Biochemist: The target is CutA, a bacterial divalent-cation tolerance protein.

Its sequence: MAHALVITTTDSADVAGQLAEAAVRERLAACAQVLGPVTSTYRWQGRVETAQEFQVHFKTARPDELIAHLGAAHPYDEPELISVPITGGSPGYLAWLTAESGA

The starting 93-residue minibinder: ESAEQTVRRGWRVAQEAIRAAAENGETFQQLQRHIAEAQLRINRDYPRLMFEVLRDVKASIREVRDNGGTFDELERNLAEVFRRALEDVRAAQ

Backbone model:
Amino acid sequence: MAHALVITTTDSADVAGQLAEAAVRERLAACAQVLGPVTSTYRWQGRVETAQEFQVHFKTARPDELIAHLGAAHPYDEPELISVPITGGSPGYLAWLTAESGA
Amino acid sequence: ESAEQTVRRGWRVAQEAIRAAAENGETFQQLQRHIAEAQLRINRDYPRLMFEVLRDVKASIREVRDNGGTFDELERNLAEVFRRALEDVRAAQ
């Protein structure tokens, strides 16, 4: 099983919490943390813009399936939705990740 | 609240959002955000149902938008999305 940190971003704390809850309830992630508010800086339509946003950090043994479901549920057309491999961790924590998101 | 009641409430709220967006001159992207946010609140107990409905809703919005369609056309298309979701829920009971 490949363990990963999956990250998505939204401008709504409520949406962030709802995505986190849905993923954990469906066992697509073992846990999720909502982080924010953050100030995002990005280029859009030729301008540098800022916005207040929230990130959700998911720990999962099923990153591809989680990404597919998050993409479907996310209010944005093209949200930030990326996977970062977990290359190591404490054995007990990694076993828990697998148990709570692998089945 | 049952999955069937959730689908029916989800449709009513989506329909209201479409009609409000048409009245207020909203874009398809603004409407999509409103519908998705509402469905996330409504479908808290049924994440699989929520994922499936939102996938279909977003696909329908993209299709109507890309083809230069109207909010009336979208309302008809989304009625079908929710009708199929209701049938699937009833078949699974």

Where does the binder sit?

Structural biologist: Against target helix residues spanning V15 to E26 and H69 to A73, plus loop residues including D11, L28 and H74 to D77. All structures and outcomes here are computed predictions, unverified by experiment. Each variant is compared with the baseline, the best design so far, and only improvements carry forward.

Biochemist: With F to Y at position 51, does the binder become less sticky?

Structural biologist: Yes, it is predicted to be less sticky. F51, in binder helix 3, nestles against target A22, E26, L28, H69 and A73. Tyrosine rests only on H69 and A72, suggesting its hydroxyl fits poorly in this design.

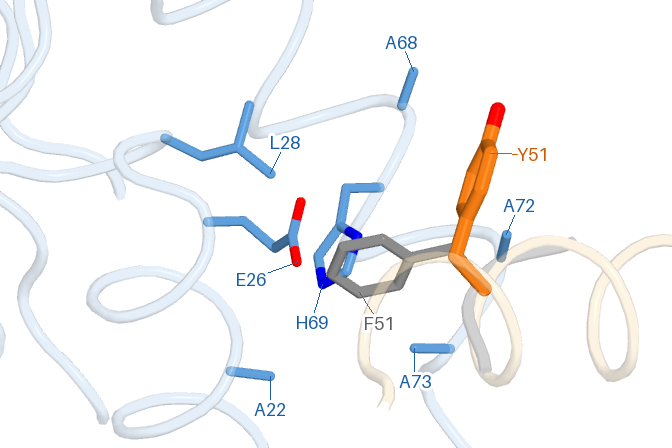
F to Y at position 51, old side chain gray and new orange, with target residues including A22, H69 and A72 in blue. Only one of the repeated predictions is pictured each time, with dashes for its possible hydrogen bonds; the text follows the consensus of the predictions, so the two can differ.

Biochemist: In which direction do Q to R at position 32, R to K at 33 and F to M at 51 push binding?

Structural biologist: Sharply downward, in the prediction, with no reliable placement on the target. In the baseline, helix 2 residue Q32 hydrogen-bonds to target D77 and the P75 backbone, while its neighbour R33 pairs with target D11. Both change alongside F51, so blame cannot be assigned.

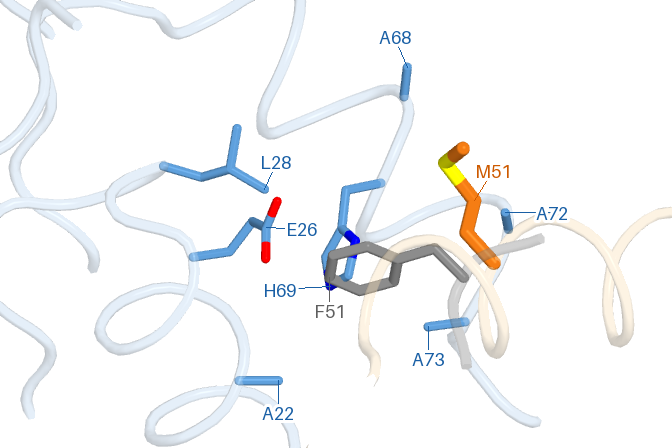
F to M at position 51, with target A22, L28 and H69.

Biochemist: Should R to I at position 48, M to F at 50 and F to P at 51 go into affinity maturation?

Structural biologist: No, they are predicted to undermine binding. Position 48 trades a salt bridge with target E26 for packing against E26 and H69. Binder F50 makes no lasting contact, P51 only grazes the target, and E37 and L40 lose some packing. Proline may also strain helix 3.

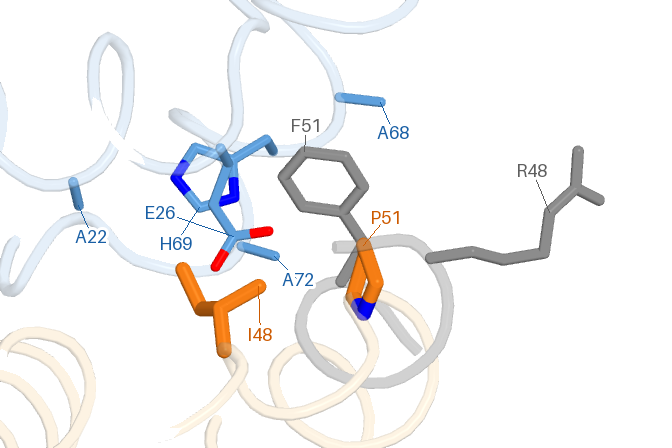
F to P at position 51 and R to I at 48, with target E26 and H69, the old binder overlaid on the new pose.

Biochemist: Do R to V at position 41, L to R at 54 and R to K at 62 strengthen binding?

Structural biologist: No, predicted binding gets much weaker, with no dependable pose. Binder R41 and R62 have little or no target contact, whereas L54 rests on target A73. A charge at that nonpolar contact is a plausible but unisolated cause.

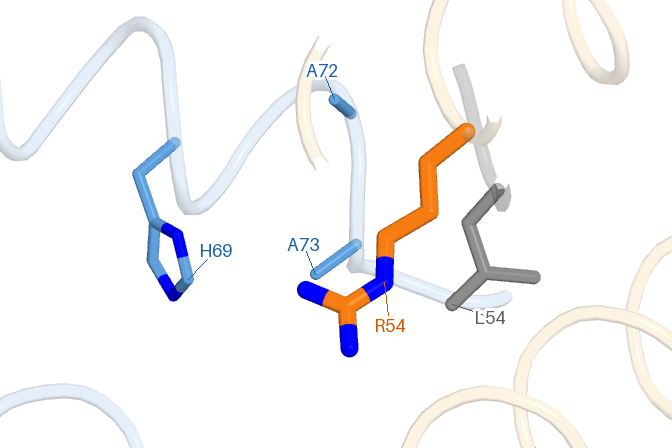
L to R at position 54, with target H69, A72 and A73.

Biochemist: How would E to T at position 37, L to Y at 40 and L to Y at 54 change the interaction?

Structural biologist: They would be expected to weaken it greatly, and no convincing complex emerges. Binder E37 and L40 normally cover target V15 and P75. Tyrosines may be too bulky for the two leucine sites, though the threonine could also matter.

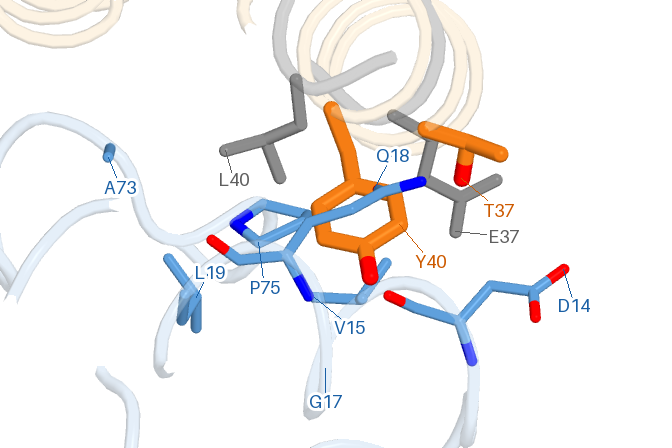
L to Y at position 40 and E to T at 37, overlaid on the earlier pose, with target V15, Q18 and P75.

Biochemist: Is the effect of E to I at position 37 on affinity positive, negative or null?

Structural biologist: Strongly negative, as computed, leaving the pose uncertain. Binder E37 lies near target D11, so removing a like charge looks helpful, and isoleucine should suit target V15 and P75. The contacts don't explain this result.

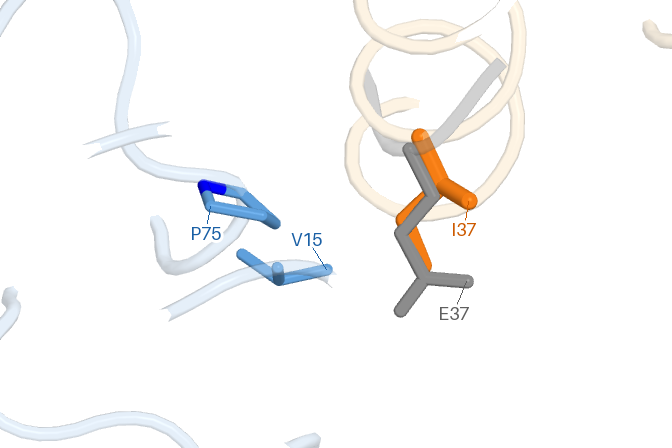
E to I at position 37, with target V15 and P75.

Biochemist: With R to T at position 41, R to K at 48 and F to H at 51, is the binder less sticky?

Structural biologist: Yes, far less in the prediction, without a settled pose. Lysine keeps the charge facing target E26, so the smaller, more polar ring at 51 is a suspect, but the mutations aren't separated.

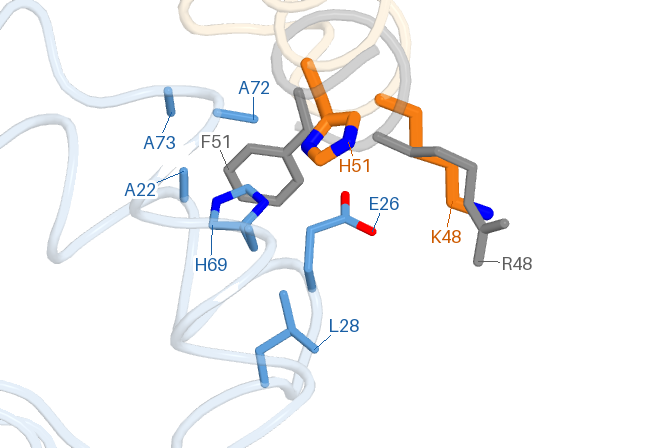
F to H at position 51 and R to K at 48, with target E26, L28 and H69.

Biochemist: Which way does R to D at position 44 push binding?

Structural biologist: Predicted binding falls steeply, and no trustworthy pose remains. R44, in a binder loop, forms a salt bridge with target E21. Aspartate probably turns that attraction into repulsion.

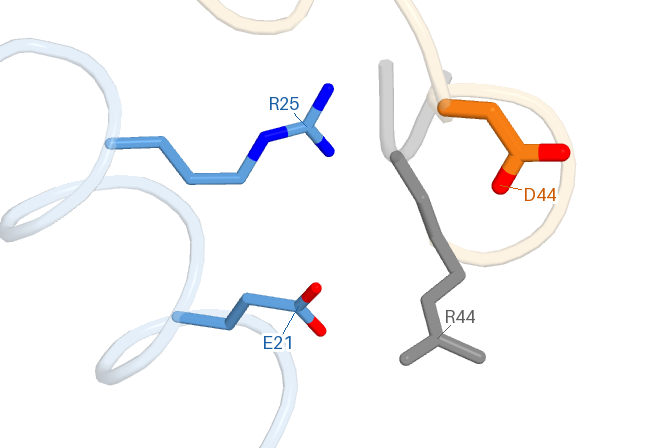
R to D at position 44, with target E21 and R25.

Biochemist: Does Q to E at position 32 belong in affinity maturation?

Structural biologist: No, it is expected to undermine binding badly, with no clear docking. Glutamine's amide can donate hydrogen bonds to target D77 and the P75 backbone. Glutamate has a similar shape but lacks that donor, and probably repels D77.

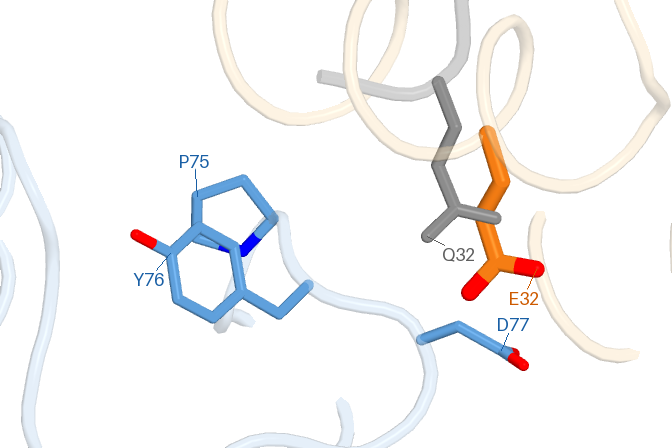
Q to E at position 32, with target P75, Y76 and D77.

Biochemist: Does R to M at position 48 strengthen binding?

Structural biologist: Yes, predicted binding strengthens, and this becomes the baseline. The salt bridge to target E26 gives way to packing against E26 and H69, while binder F51 loses its E26 contact. Methionine's flexible, nonpolar chain apparently more than compensates.

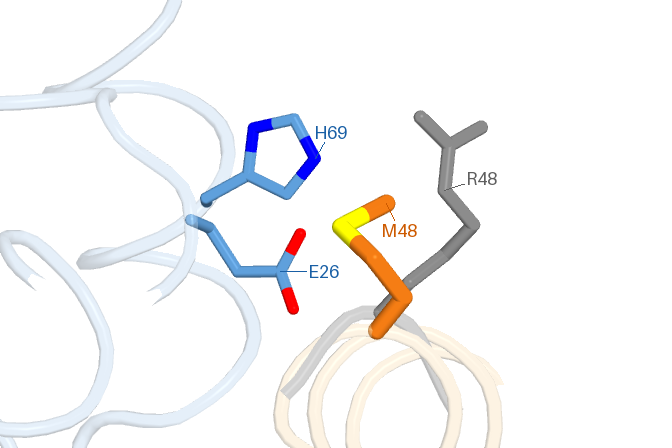
R to M at position 48, with target E26 and H69.

Biochemist: How would Q to R at position 32, M to R at 48 and M to L at 50 change the interaction?

Structural biologist: They would weaken it, as modelled. Binder R32 gains a salt bridge with target D77, but the restored R48 only brushes target E26, and position 50 stays marginal. Packing shifts elsewhere too, with binder R33 leaving target Y76. A new salt bridge guarantees no net gain.

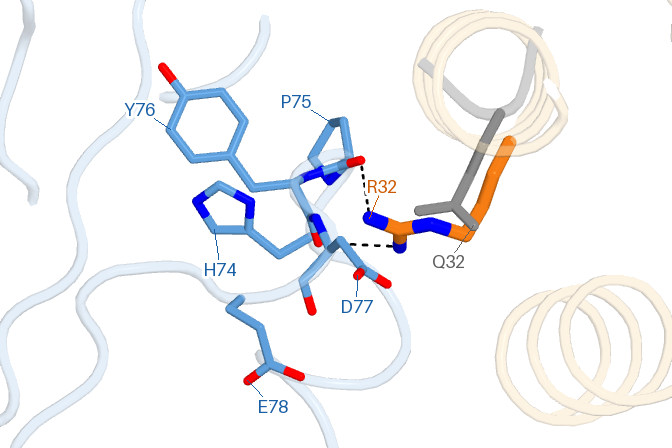
Q to R at position 32, with target P75, Y76 and D77.

Biochemist: Are Q to V at position 32, R to G at 44 and R to F at 55 positive, negative or null for affinity?

Structural biologist: Very negative by prediction, with no credible pose. Valine cannot reproduce Q32's hydrogen bonds, and glycine cannot pair with target E21. Binder R55, which leans on target A72, changes too, so several losses may combine.

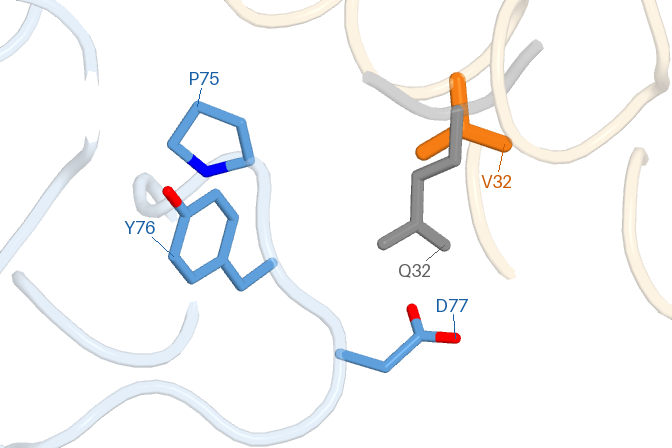
Q to V at position 32, with target P75, Y76 and D77.

Biochemist: On the M48 baseline, does F to Y at position 51 make the binder less sticky?

Structural biologist: Yes, that is the prediction. The ring keeps target L28, H69 and A73 but loses A22, and binder R55 leaves target A72. The hydroxyl gains no hydrogen bond to the target that might offset this.

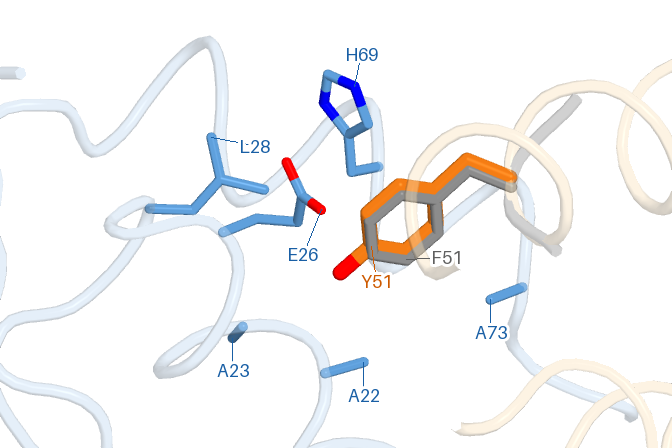
F to Y at position 51, with target A22, L28, H69 and A73.

Biochemist: Where do A to V at position 36, E to R at 37 and M to R at 48 push binding?

Structural biologist: Far downward, as computed, with the pose unresolved. Binder A36 sits against target P75, where valine may crowd. Arginine at 37 could in principle attract target D11, but this combination shows no benefit.

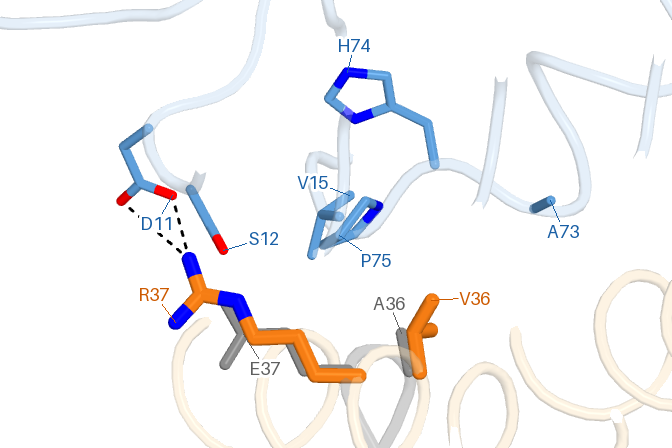
E to R at position 37 and A to V at 36, with target D11, V15 and P75.

Biochemist: Should maturation include R to K at position 41, P to Y at 47 and M to H at 48?

Structural biologist: No, expected binding suffers greatly. Binder Y47 adds target E21 to proline's contacts with A22, R25 and E26, while binder K41 stays peripheral. H48 replaces methionine's packing with a backbone hydrogen bond to target E26. Losing that packing, or proline's rigidity early in helix 3, may be responsible.

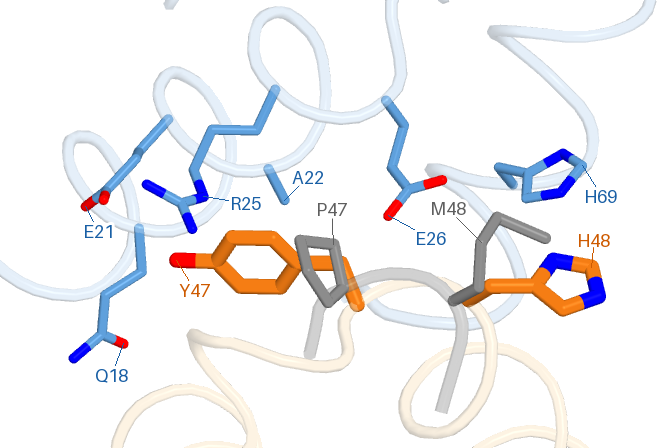
P to Y at position 47 and M to H at 48, with target E21, E26 and H69.

Biochemist: Do R to D at position 44, M to K at 48 and R to I at 55 strengthen binding?

Structural biologist: No, modelled binding is far weaker, without a reliable arrangement. Aspartate again replaces the partner of target E21. That was damaging alone, though the changes facing target E26 and A72 may contribute.

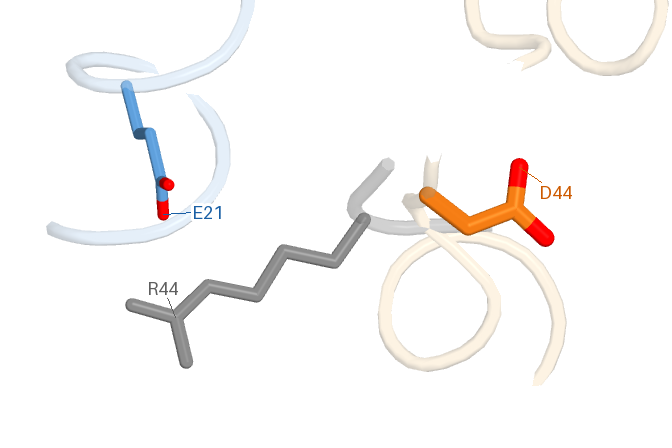
R to D at position 44, with target E21.

Biochemist: How would D to S at position 45 change the interaction?

Structural biologist: It is predicted to weaken it. Binder loop residue D45 pairs with target R25, whereas neutral serine finds no stable partner there. A new backbone hydrogen bond between binder M48 and target E26 apparently cannot compensate.

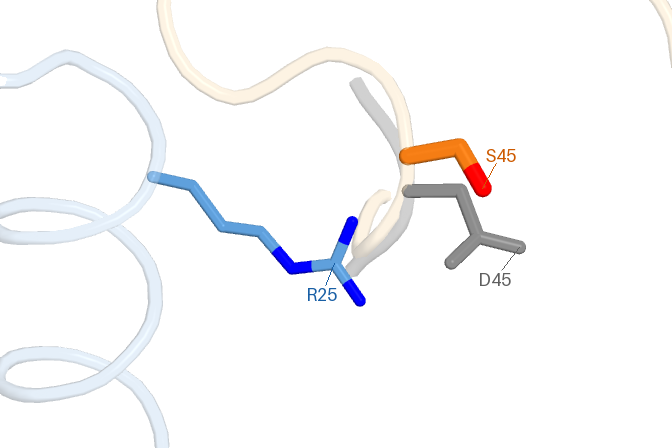
D to S at position 45, with target R25.

Biochemist: Is the effect of N to F at position 43, M to R at 48 and F to Y at 51 positive, negative or null?

Structural biologist: Positive for predicted affinity, so all three are kept. Binder R48 regains its salt bridge with target E26. Y51 now hydrogen-bonds to the target A23 backbone while packing against E26, L28, H69 and A73, which may satisfy its hydroxyl. F43, in binder helix 2, has no persistent target contact.

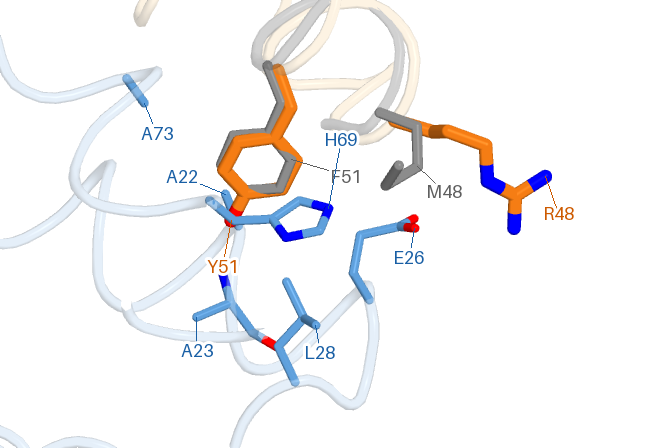
F to Y at position 51 and M to R at 48, with target A23, E26 and H69.

Biochemist: Which design is best overall?

Structural biologist: That last variant, predicted to be far better than the start: ESAEQTVRRGWRVAQEAIRAAAENGETFQQLQRHIAEAQLRIFRDYPRLMYEVLRDVKASIREVRDNGGTFDELERNLAEVFRRALEDVRAAQ

Its net mutations are N to F at position 43 and F to Y at 51. Only F43 distinguishes it from the first variant, so F43 makes the difference in that background. It may act indirectly, through the binder's own packing, but the contacts don't show how.

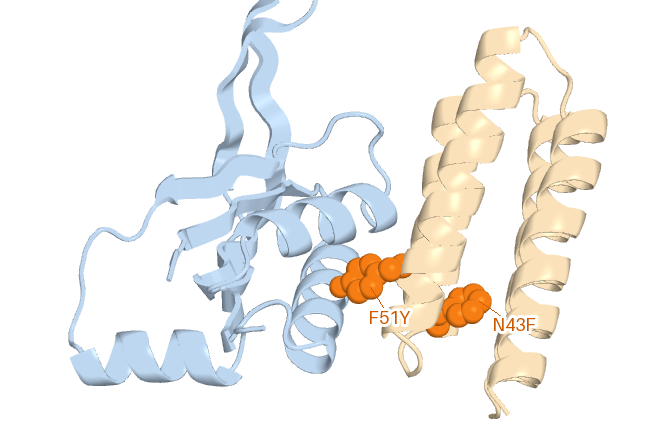
The final complex, target pale blue and binder pale orange, with the changed side chains F43 and Y51 as orange spheres.

Biochemist: So what does this target want from a binder?

Structural biologist: The predictions favor a hydrogen-bond donor at binder position 32, facing target P75 and D77, and complementary loop charges, with R44 against target E21 and D45 against target R25. Position 48 works as methionine or, in the final combination, arginine. Position 51 favors a six-membered aromatic ring, with tyrosine succeeding only alongside F43.

Binder A36, L40, P47 and L54 supply nonpolar packing, and R33 pairs with target D11, though none is varied alone. Binder K58 and R65, never varied, hold the target backbone around H74 and the D77 side chain, respectively. The predictions also favor keeping E37 despite its like-charged neighbour, and avoiding acids at 32 or 44. More tentatively, they disfavor bulkier residues at the nonpolar contacts and smaller ones at 51.